An antibody Fv against ribosomal protein uS17

The starting design was an antibody Fv, modelled with its loops laid across the strands of small ribosomal subunit protein uS17 from a Chloroflexota bacterium.

The target: MGNQKIRIGEVVSNKMDQTAIVSVTRKYKHKLYGKYIKRSKKYIAHDPENKTKIGSLVTITEIRPLSKTKRWLITNINE

The starting design: VH: QVQLQQSGPELEKPGASVKISCKASGYSGTFNDANWVKQSHGKSLEWIGLIFSSVDEPSYNQKFRGKATLTVDKSSSTAYMDLLSLTSEDSAVYFCARGLLIYSKDNYWGSGTPVTVSS VL: DIELTQSPAIMSASPGEKVTMTCSASSSVEYLHWYQQKSGTSPKRWIYDTSKLMSGVPGRFSGSGSGNSYSLTISSVEAEDDATYYCQQIEYLPLTFGSGTKVEIK

Backbone model:
């Protein structure tokens, strides 16, 4: 029960039942140059009510794995 | 318009328990997080925890484990918090809130439930 | 847990003054909100995602920052701005709020 992470990103796929793929882009300060760079990472998130749509801005929260690949829950869909 | 309606003030003795309710109205189902926040008199805000209504799963601030129990009744859109083994340190205003995890403008708070624990 | 330290704890300002308050995070965070709370009321989200104003928030308010350091500025304070302002991080659970900056308008 360590600190659970929260991420905010965009749904890029929702083909599978109760599952969405969320692309999260974060800004990081480059260690050598001091400039900010952007990195994107895709997360497999549980969408228990099948409410997400491609392009939705969502909040995902880290949870216990529901399957091999589902460690994140869709906790909010921004409208 | 979304409203969070909290149960009324509580006055209790040390060792007692209370159950506080927070009913959501005017809002259908887009927020999954039901949060509880403690504010002691004249002090900052402490997040107690939340319950994710879609999976009925609580997450607690470690400080409040064993003190607070969070539940939700989806059919009535009501979240509950039980405070156990009350002491004077539990005297505070308790807020329910939705949308604390949100990256958007949708954020809603109840008006607060005062709990006073007498000596 | 991410600790949010706000400075100053209390400040006084006359109407028309520019005020700035800060929120310092113990670890780098990307998402930070600000809340306004008037005495006897619940908090209201005031600024979200560092710099975006909630509906109805006057344009004299602005937010900025990144990483470990964030600020809220009121370009020309008014009497109605008399309140306590809290920052909040949403990077990790437990969610944490700052200690607060109380703004007193003379």

H: marks heavy-chain residues and L: light-chain residues; those without a prefix belong to the target. Numbering runs sequentially along each chain, not by an antibody scheme. Nothing was tested at the bench: all structures and effects on binding were computed.

The light chain's CDR3 ran along the target's N-terminal segment, pairing backbone to backbone through L:Glu91 with Ile6 and L:Leu93 with Gln4. L:Glu91 also formed salt bridges with Arg7 and Arg26, and L:Glu30 with Arg26. On the heavy side, H:Phe52 rested on Thr61, Leu73 and Thr75, while CDR3 covered Ile6, Ile8, Leu57, Asn76 and Asn78. Each candidate was made from the best design so far, the incumbent, and compared with it.

1. For the binder carrying L:p.Glu91Trp, predicted association with the target was strongly disfavored relative to the starting design. Tryptophan could not reproduce the glutamate's salt bridges with Arg7 and Arg26, which may have mattered in this background. But the candidate could not be placed reliably on the target, so there were no new contacts to check that idea against.

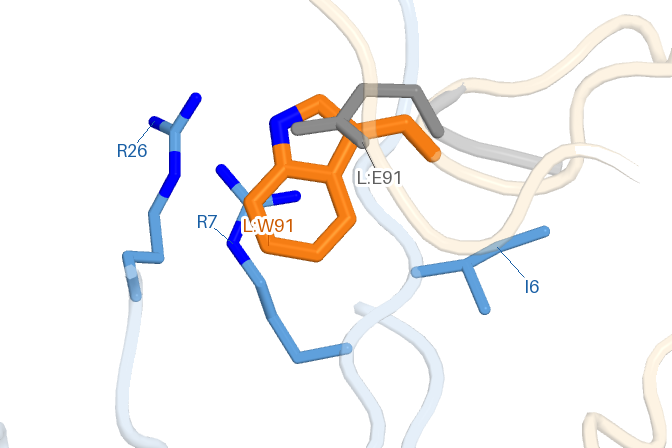
L:p.Glu91Trp near Ile6, Arg7 and Arg26, with the old side chain gray, the new one orange and target residues blue. Each close-up shows one of several predicted models, with close polar atoms joined by dashes; only those that persist from model to model count as bonds in the text.

2. Next came L:p.Tyr92Glu, and predicted binding improved greatly. The tyrosine had simply leaned on Asn3 and Lys5. Glutamate kept that packing while adding a hydrogen bond to Asn3 and a salt bridge with Lys5, and L:Asp1 gained a hydrogen bond to Asn3 too. A carboxylate apparently suited this polar, positively charged spot better than a ring. This became the incumbent.

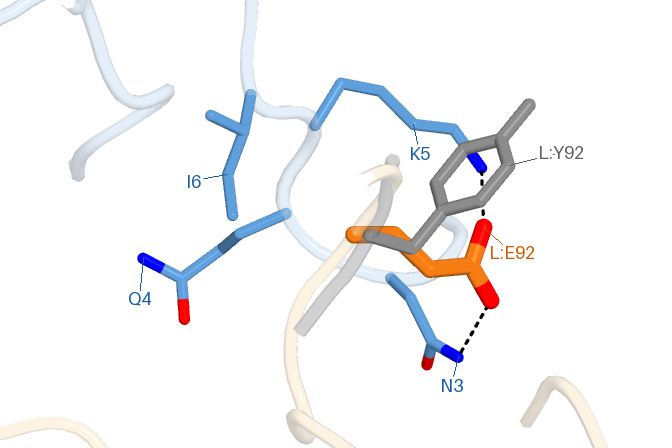
L:p.Tyr92Glu beside Asn3, Gln4, Lys5 and Ile6.

3. With H:p.Phe31Tyr and L:p.Ile90Phe, the modelled grip was tighter than before. H:Phe31 had only grazed Thr75 and Asn76; tyrosine, with its added hydroxyl, hydrogen-bonded to Asp47 and the Glu49 backbone and nestled among Pro48, Lys51, Ile74, Thr75 and Ile77. L:Phe90 packed against Ile8, which isoleucine had hardly reached. Nearby, L:Tyr31 gained packing on Arg7 and hydrogen bonds to Arg26 and the Ile8 backbone. Either mutation could have driven the gain, and both were carried forward.

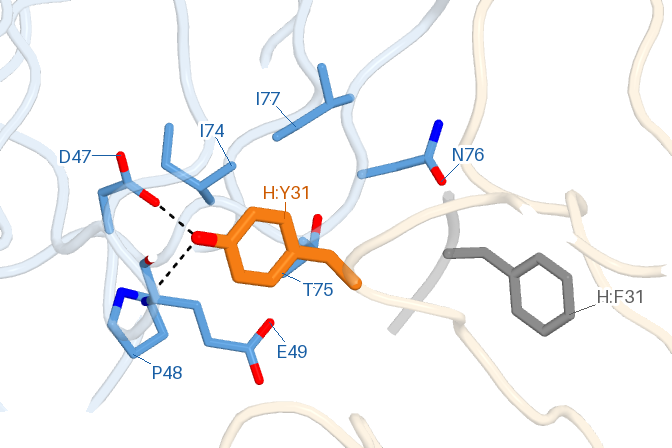
H:p.Phe31Tyr with Asp47, Pro48, Glu49 and the stretch from Ile74 to Ile77.

4. With L:p.Tyr31Asp, computed association was less favorable than the incumbent's. The tyrosine had spread over Ile6, Arg7 and Ile8 while making its hydrogen bonds; aspartate held no lasting contact at all. An acid might seem attractive near arginines, but this position probably needed the reach and surface of the ring.

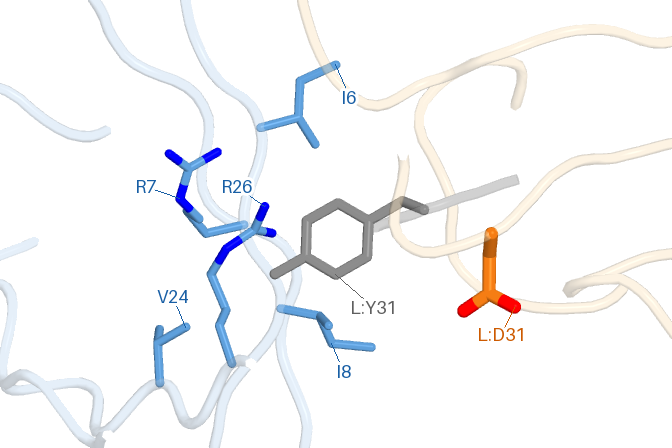
L:p.Tyr31Asp near Ile6, Arg7, Ile8, Val24 and Arg26.

5. When L:p.Phe90Pro was paired with L:p.Leu95Trp, predicted binding worsened sharply. L:Phe90 had covered Ile8 and L:Leu95 had just brushed Ile6, but the candidate had no dependable placement. A rigid proline and a bulky tryptophan at opposite ends of the backbone-pairing stretch could each have distorted it, though that remained conjecture.

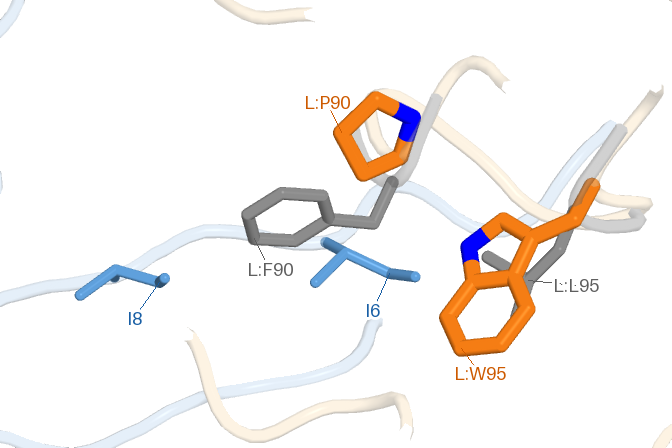
L:p.Phe90Pro and L:p.Leu95Trp with Ile6 and Ile8.

6. The L:p.Tyr31Leu and L:p.Pro94Leu candidate had a looser predicted hold. L:Leu31 scarcely reached Ile8 and made none of the tyrosine's hydrogen bonds. L:Leu94 only skimmed Asn3, where proline had packed, and L:Phe90 came off Ile8. This suggested that hydrophobicity alone was not enough at L:31, although the second mutation may have contributed.

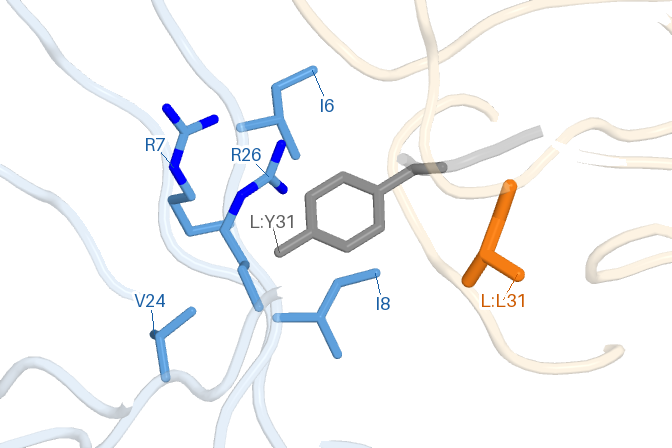
L:p.Tyr31Leu near Ile6, Arg7, Ile8, Val24 and Arg26.

7. For L:p.Glu91Trp, now made in the current incumbent, predicted association was on par. Tryptophan kept the backbone pairing with Ile6 and lay against Arg7 and Arg26, as aromatic rings often do with arginine. H:Asn32 gained a hydrogen bond to the Ile74 backbone, while L:Tyr31 lost its bond to Arg26, and L:Phe90 and L:Glu92 lost packing on Ile8 and Lys5. The contrast with the first candidate suggested that the intervening mutations had made these salt bridges dispensable. The incumbent stayed.

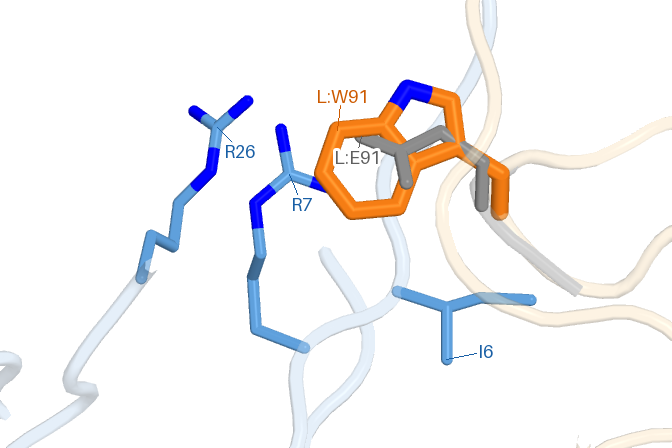
L:p.Glu91Trp with Ile6, Arg7 and Arg26.

8. Then came H:p.Asn32His with H:p.Ile102Thr, and computed binding improved. The mutated residues' own contacts explained little: histidine remained at the margin of Thr75 and Asn76, and threonine packed on Asn76 as isoleucine had. Around them, H:Asp33 gained a hydrogen bond to Asn76, the H:Gly29 backbone bonded to Lys51, and H:Tyr31 packed on Glu49, while H:Ser59 released Gln4. The benefit may have been an indirect settling of the heavy-chain loops. Both mutations entered the incumbent.

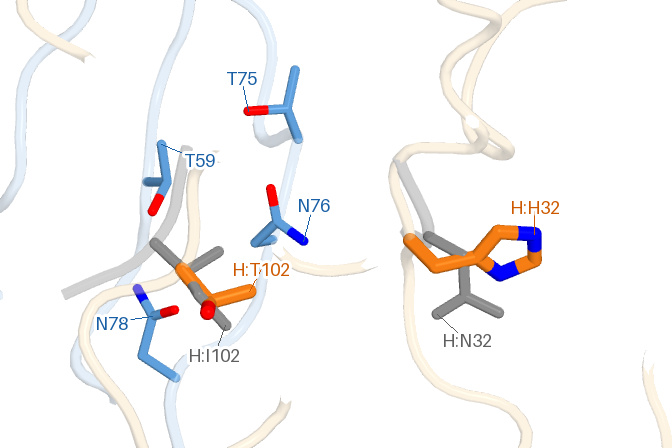
H:p.Ile102Thr and H:p.Asn32His near Thr59, Thr75, Asn76 and Asn78.

9. With H:p.Tyr31His and H:p.Val55Arg, the predicted grip loosened. Histidine sat on Asn76 instead of reaching Asp47 and its neighbors, and arginine packed on Leu73 as valine had. The bonds from H:Gly29 to Lys51 and H:Asp33 to Asn76 disappeared, and a new salt bridge between H:Glu57 and Arg64 evidently did not compensate. Vacating the tyrosine's site was a plausible cause, though it was not tested alone.

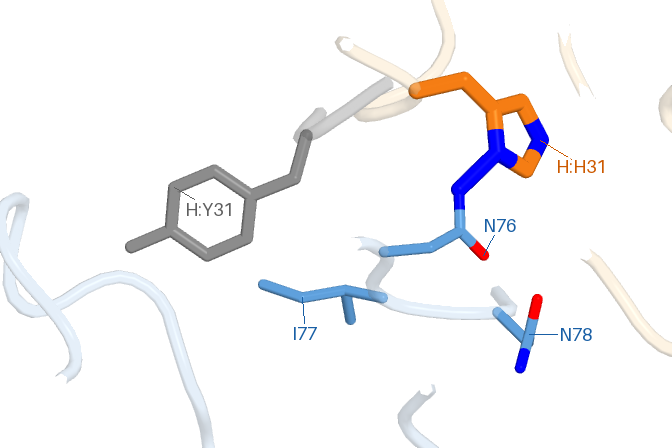
H:p.Tyr31His near Asn76, Ile77 and Asn78, with the old binder laid onto the new pose.

10. For the binder carrying L:p.Tyr31Thr and L:p.Leu93Asn, predicted association fell far below the incumbent's. No trustworthy arrangement emerged, leaving only the old contacts to reason from. Tyrosine had covered Arg7 and Ile8, and leucine Gln4 and Ile6, so small polar replacements presumably left too little nonpolar surface against the strand.

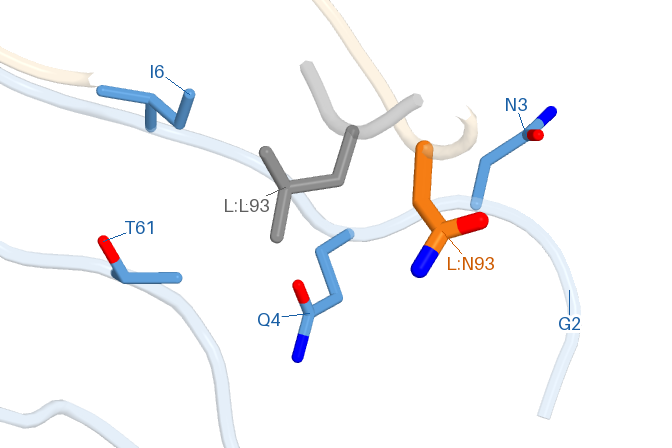
L:p.Leu93Asn near Gly2, Asn3, Gln4, Ile6 and Thr61.

11. The next pair was H:p.Phe52Gln and L:p.Leu93Phe, and modelled binding worsened. Glutamine kept Thr75 but lost Thr61. L:Phe93 reached Thr61 instead, retained Ile6 and the Gln4 backbone pairing, and added a backbone bond to Asn3. Farther off, H:Tyr31 lost Asp47 and Pro48, and H:Gly29 lost Lys51. The trouble seemed to lie on the heavy side, but either mutation could have caused that shift.

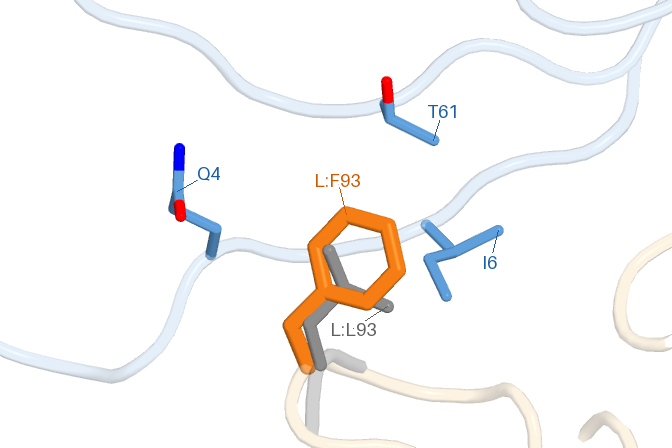
L:p.Leu93Phe with Gln4, Ile6 and Thr61.

12. The H:p.Tyr31Trp and H:p.Phe52Leu candidate was predicted to hold less tightly. Tryptophan found no stable contact, and leucine kept Thr75 without Thr61. The bonds from H:Gly29 to Lys51 and H:Asp33 to Asn76 went as well. Phenylalanine, histidine and now tryptophan had all missed the site beside Asp47, suggesting that it called for tyrosine's particular shape and hydroxyl.

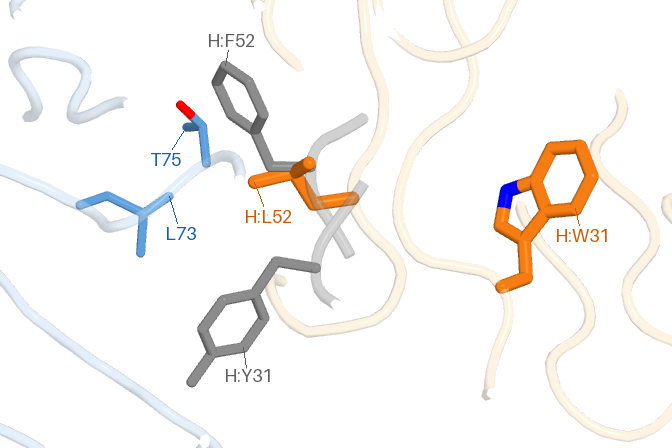
H:p.Tyr31Trp and H:p.Phe52Leu near Leu73 and Thr75, with the old binder laid onto the new pose.

13. With H:p.His32Thr and H:p.Ser54Asp, predicted association was disfavored. Threonine, like histidine, made only glancing contact. H:Ser54, however, had packed on Pro48 and Leu73 and hydrogen-bonded to the Ile74 backbone. Aspartate kept only Pro48 and brought a negative charge close to Glu49, while H:Tyr31 lost its hydrogen bonds. Repulsion from this acidic loop was a reasonable, if unproven, explanation.

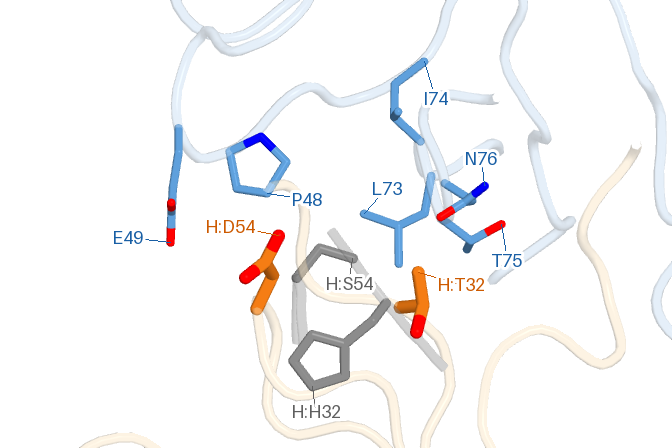
H:p.Ser54Asp and H:p.His32Thr near Pro48, Glu49 and the stretch from Leu73 to Asn76.

14. When L:p.Tyr31Ile joined L:p.Phe90Tyr, computed binding worsened. L:Tyr90 kept Ile8 and added Ile6 and a hydrogen bond to Thr59. But L:Ile31 retained only packing on Ile8, and across the interface H:Tyr31 lost Asp47 and Pro48. Those losses apparently outweighed the gains, leaving open what L:Tyr90 would do alone.

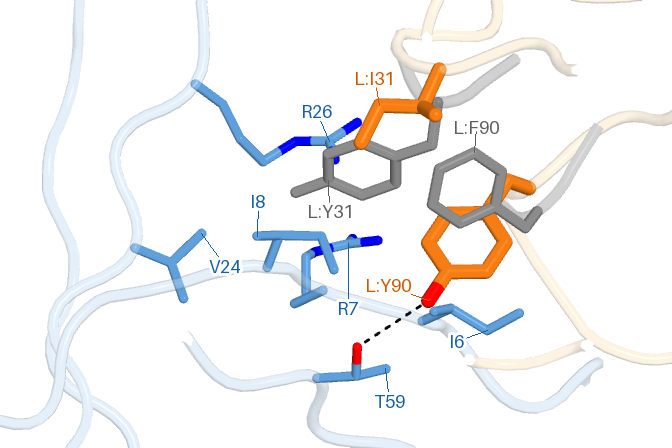
L:p.Tyr31Ile and L:p.Phe90Tyr with Ile6, Arg7, Ile8, Arg26 and Thr59.

15. The H:p.Tyr103Leu candidate's predicted grip was no tighter or looser than before. Leucine gave up Leu57 but kept the packing on Ile8 and Asn78 and the backbone hydrogen bond to Asn78. Nonpolar bulk seemed sufficient here, without a ring or hydroxyl. The incumbent kept its tyrosine.

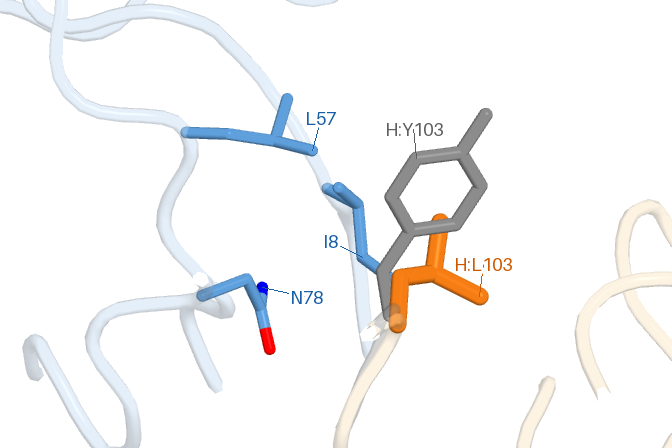
H:p.Tyr103Leu with Ile8, Leu57 and Asn78.

16. For the binder carrying H:p.Ser59Thr and L:p.Glu91Pro, predicted association was heavily disfavored. The complex was too uncertain to yield contacts. H:Ser59 had been peripheral, so suspicion fell on proline, which has no backbone amide hydrogen and restricts the chain's shape. It may have broken the pairing with Ile6 that tryptophan had preserved in candidate 7.

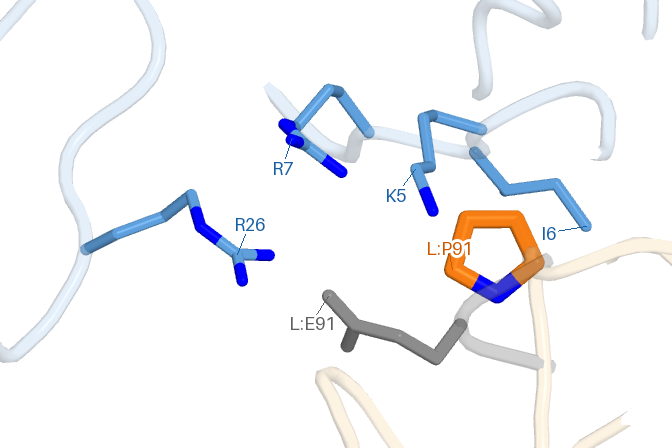
L:p.Glu91Pro near Lys5, Ile6, Arg7 and Arg26, with the candidate laid onto the earlier design's pose.

17. Next were H:p.Ser104Gly and L:p.Leu93Ile, and predicted binding worsened. Glycine, having no side chain, all but lost Asn78. Isoleucine stayed paired with Gln4 but no longer covered Ile6, perhaps because it branches closer to the backbone. H:Asp33 also let go of Asn76, and H:Ser54 of Leu73 and Ile74. The cost could not be assigned to either mutation.

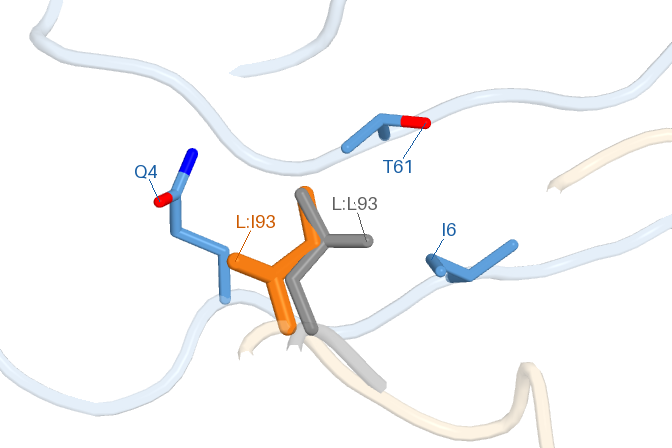
L:p.Leu93Ile with Gln4, Ile6 and Thr61.

18. With H:p.Tyr103Leu and L:p.Glu91Trp together, the modelled grip was about unchanged. Leucine again kept Ile8 and Asn78, and tryptophan again kept the Ile6 pairing while lying on Arg7 and Arg26. L:Tyr31 lost its bond to Arg26 without evident cost. Mutations tolerated separately were thus tolerated together, and the incumbent stood.

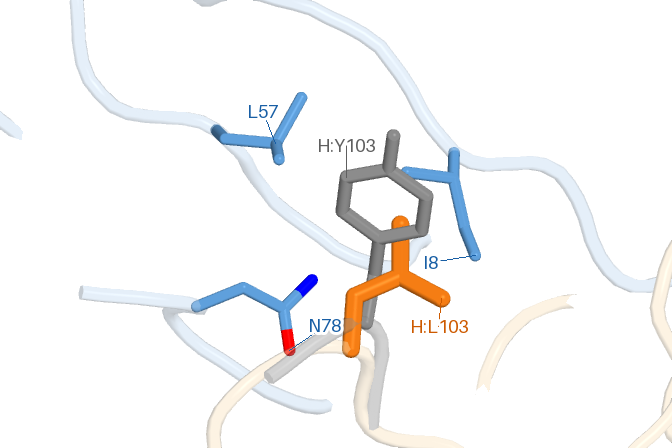
H:p.Tyr103Leu near Ile8, Leu57 and Asn78.

The best design overall was candidate 8, carrying H:p.Phe31Tyr, H:p.Asn32His, H:p.Ile102Thr, L:p.Ile90Phe and L:p.Tyr92Glu. Its interface was modelled with confidence, and it was predicted to bind far better than the start.

The final design: VH: QVQLQQSGPELEKPGASVKISCKASGYSGTYHDANWVKQSHGKSLEWIGLIFSSVDEPSYNQKFRGKATLTVDKSSSTAYMDLLSLTSEDSAVYFCARGLLTYSKDNYWGSGTPVTVSS VL: DIELTQSPAIMSASPGEKVTMTCSASSSVEYLHWYQQKSGTSPKRWIYDTSKLMSGVPGRFSGSGSGNSYSLTISSVEAEDDATYYCQQFEELPLTFGSGTKVEIK

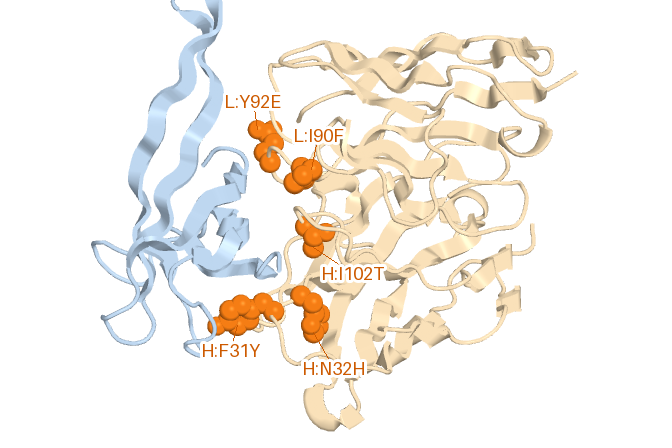
The whole final complex, with the target pale blue, the binder pale orange and side chains that differ from the start as orange spheres.

So what did this target want? Along its N-terminal strand, the predictions favored backbone pairing from L:91 and L:93, with an acid at L:92 facing Asn3 and Lys5, the clearest single gain. They favored tyrosine at L:31 over Arg7 and Ile8 and, on evidence from paired mutations, phenylalanine at L:90 and leucine at L:93 to cover Ile8 and Ile6.

On the heavy side, again judging from pairs, they favored tyrosine at H:31 reaching Asp47, phenylalanine at H:52 across Thr61 and Thr75, and a small neutral hydrogen-bonding residue at H:54. Histidine at H:32 with threonine at H:102 helped, perhaps indirectly. H:103 accepted tyrosine or leucine, and L:91 accepted glutamate or tryptophan, the latter only in the improved backgrounds.

The predictions argued against replacing the tyrosine at position 31 of either chain, putting proline at L:90 or L:91, and placing an acid beside Glu49. Negative charge was favored where it could actually reach the basic patch of Lys5, Arg7 and Arg26.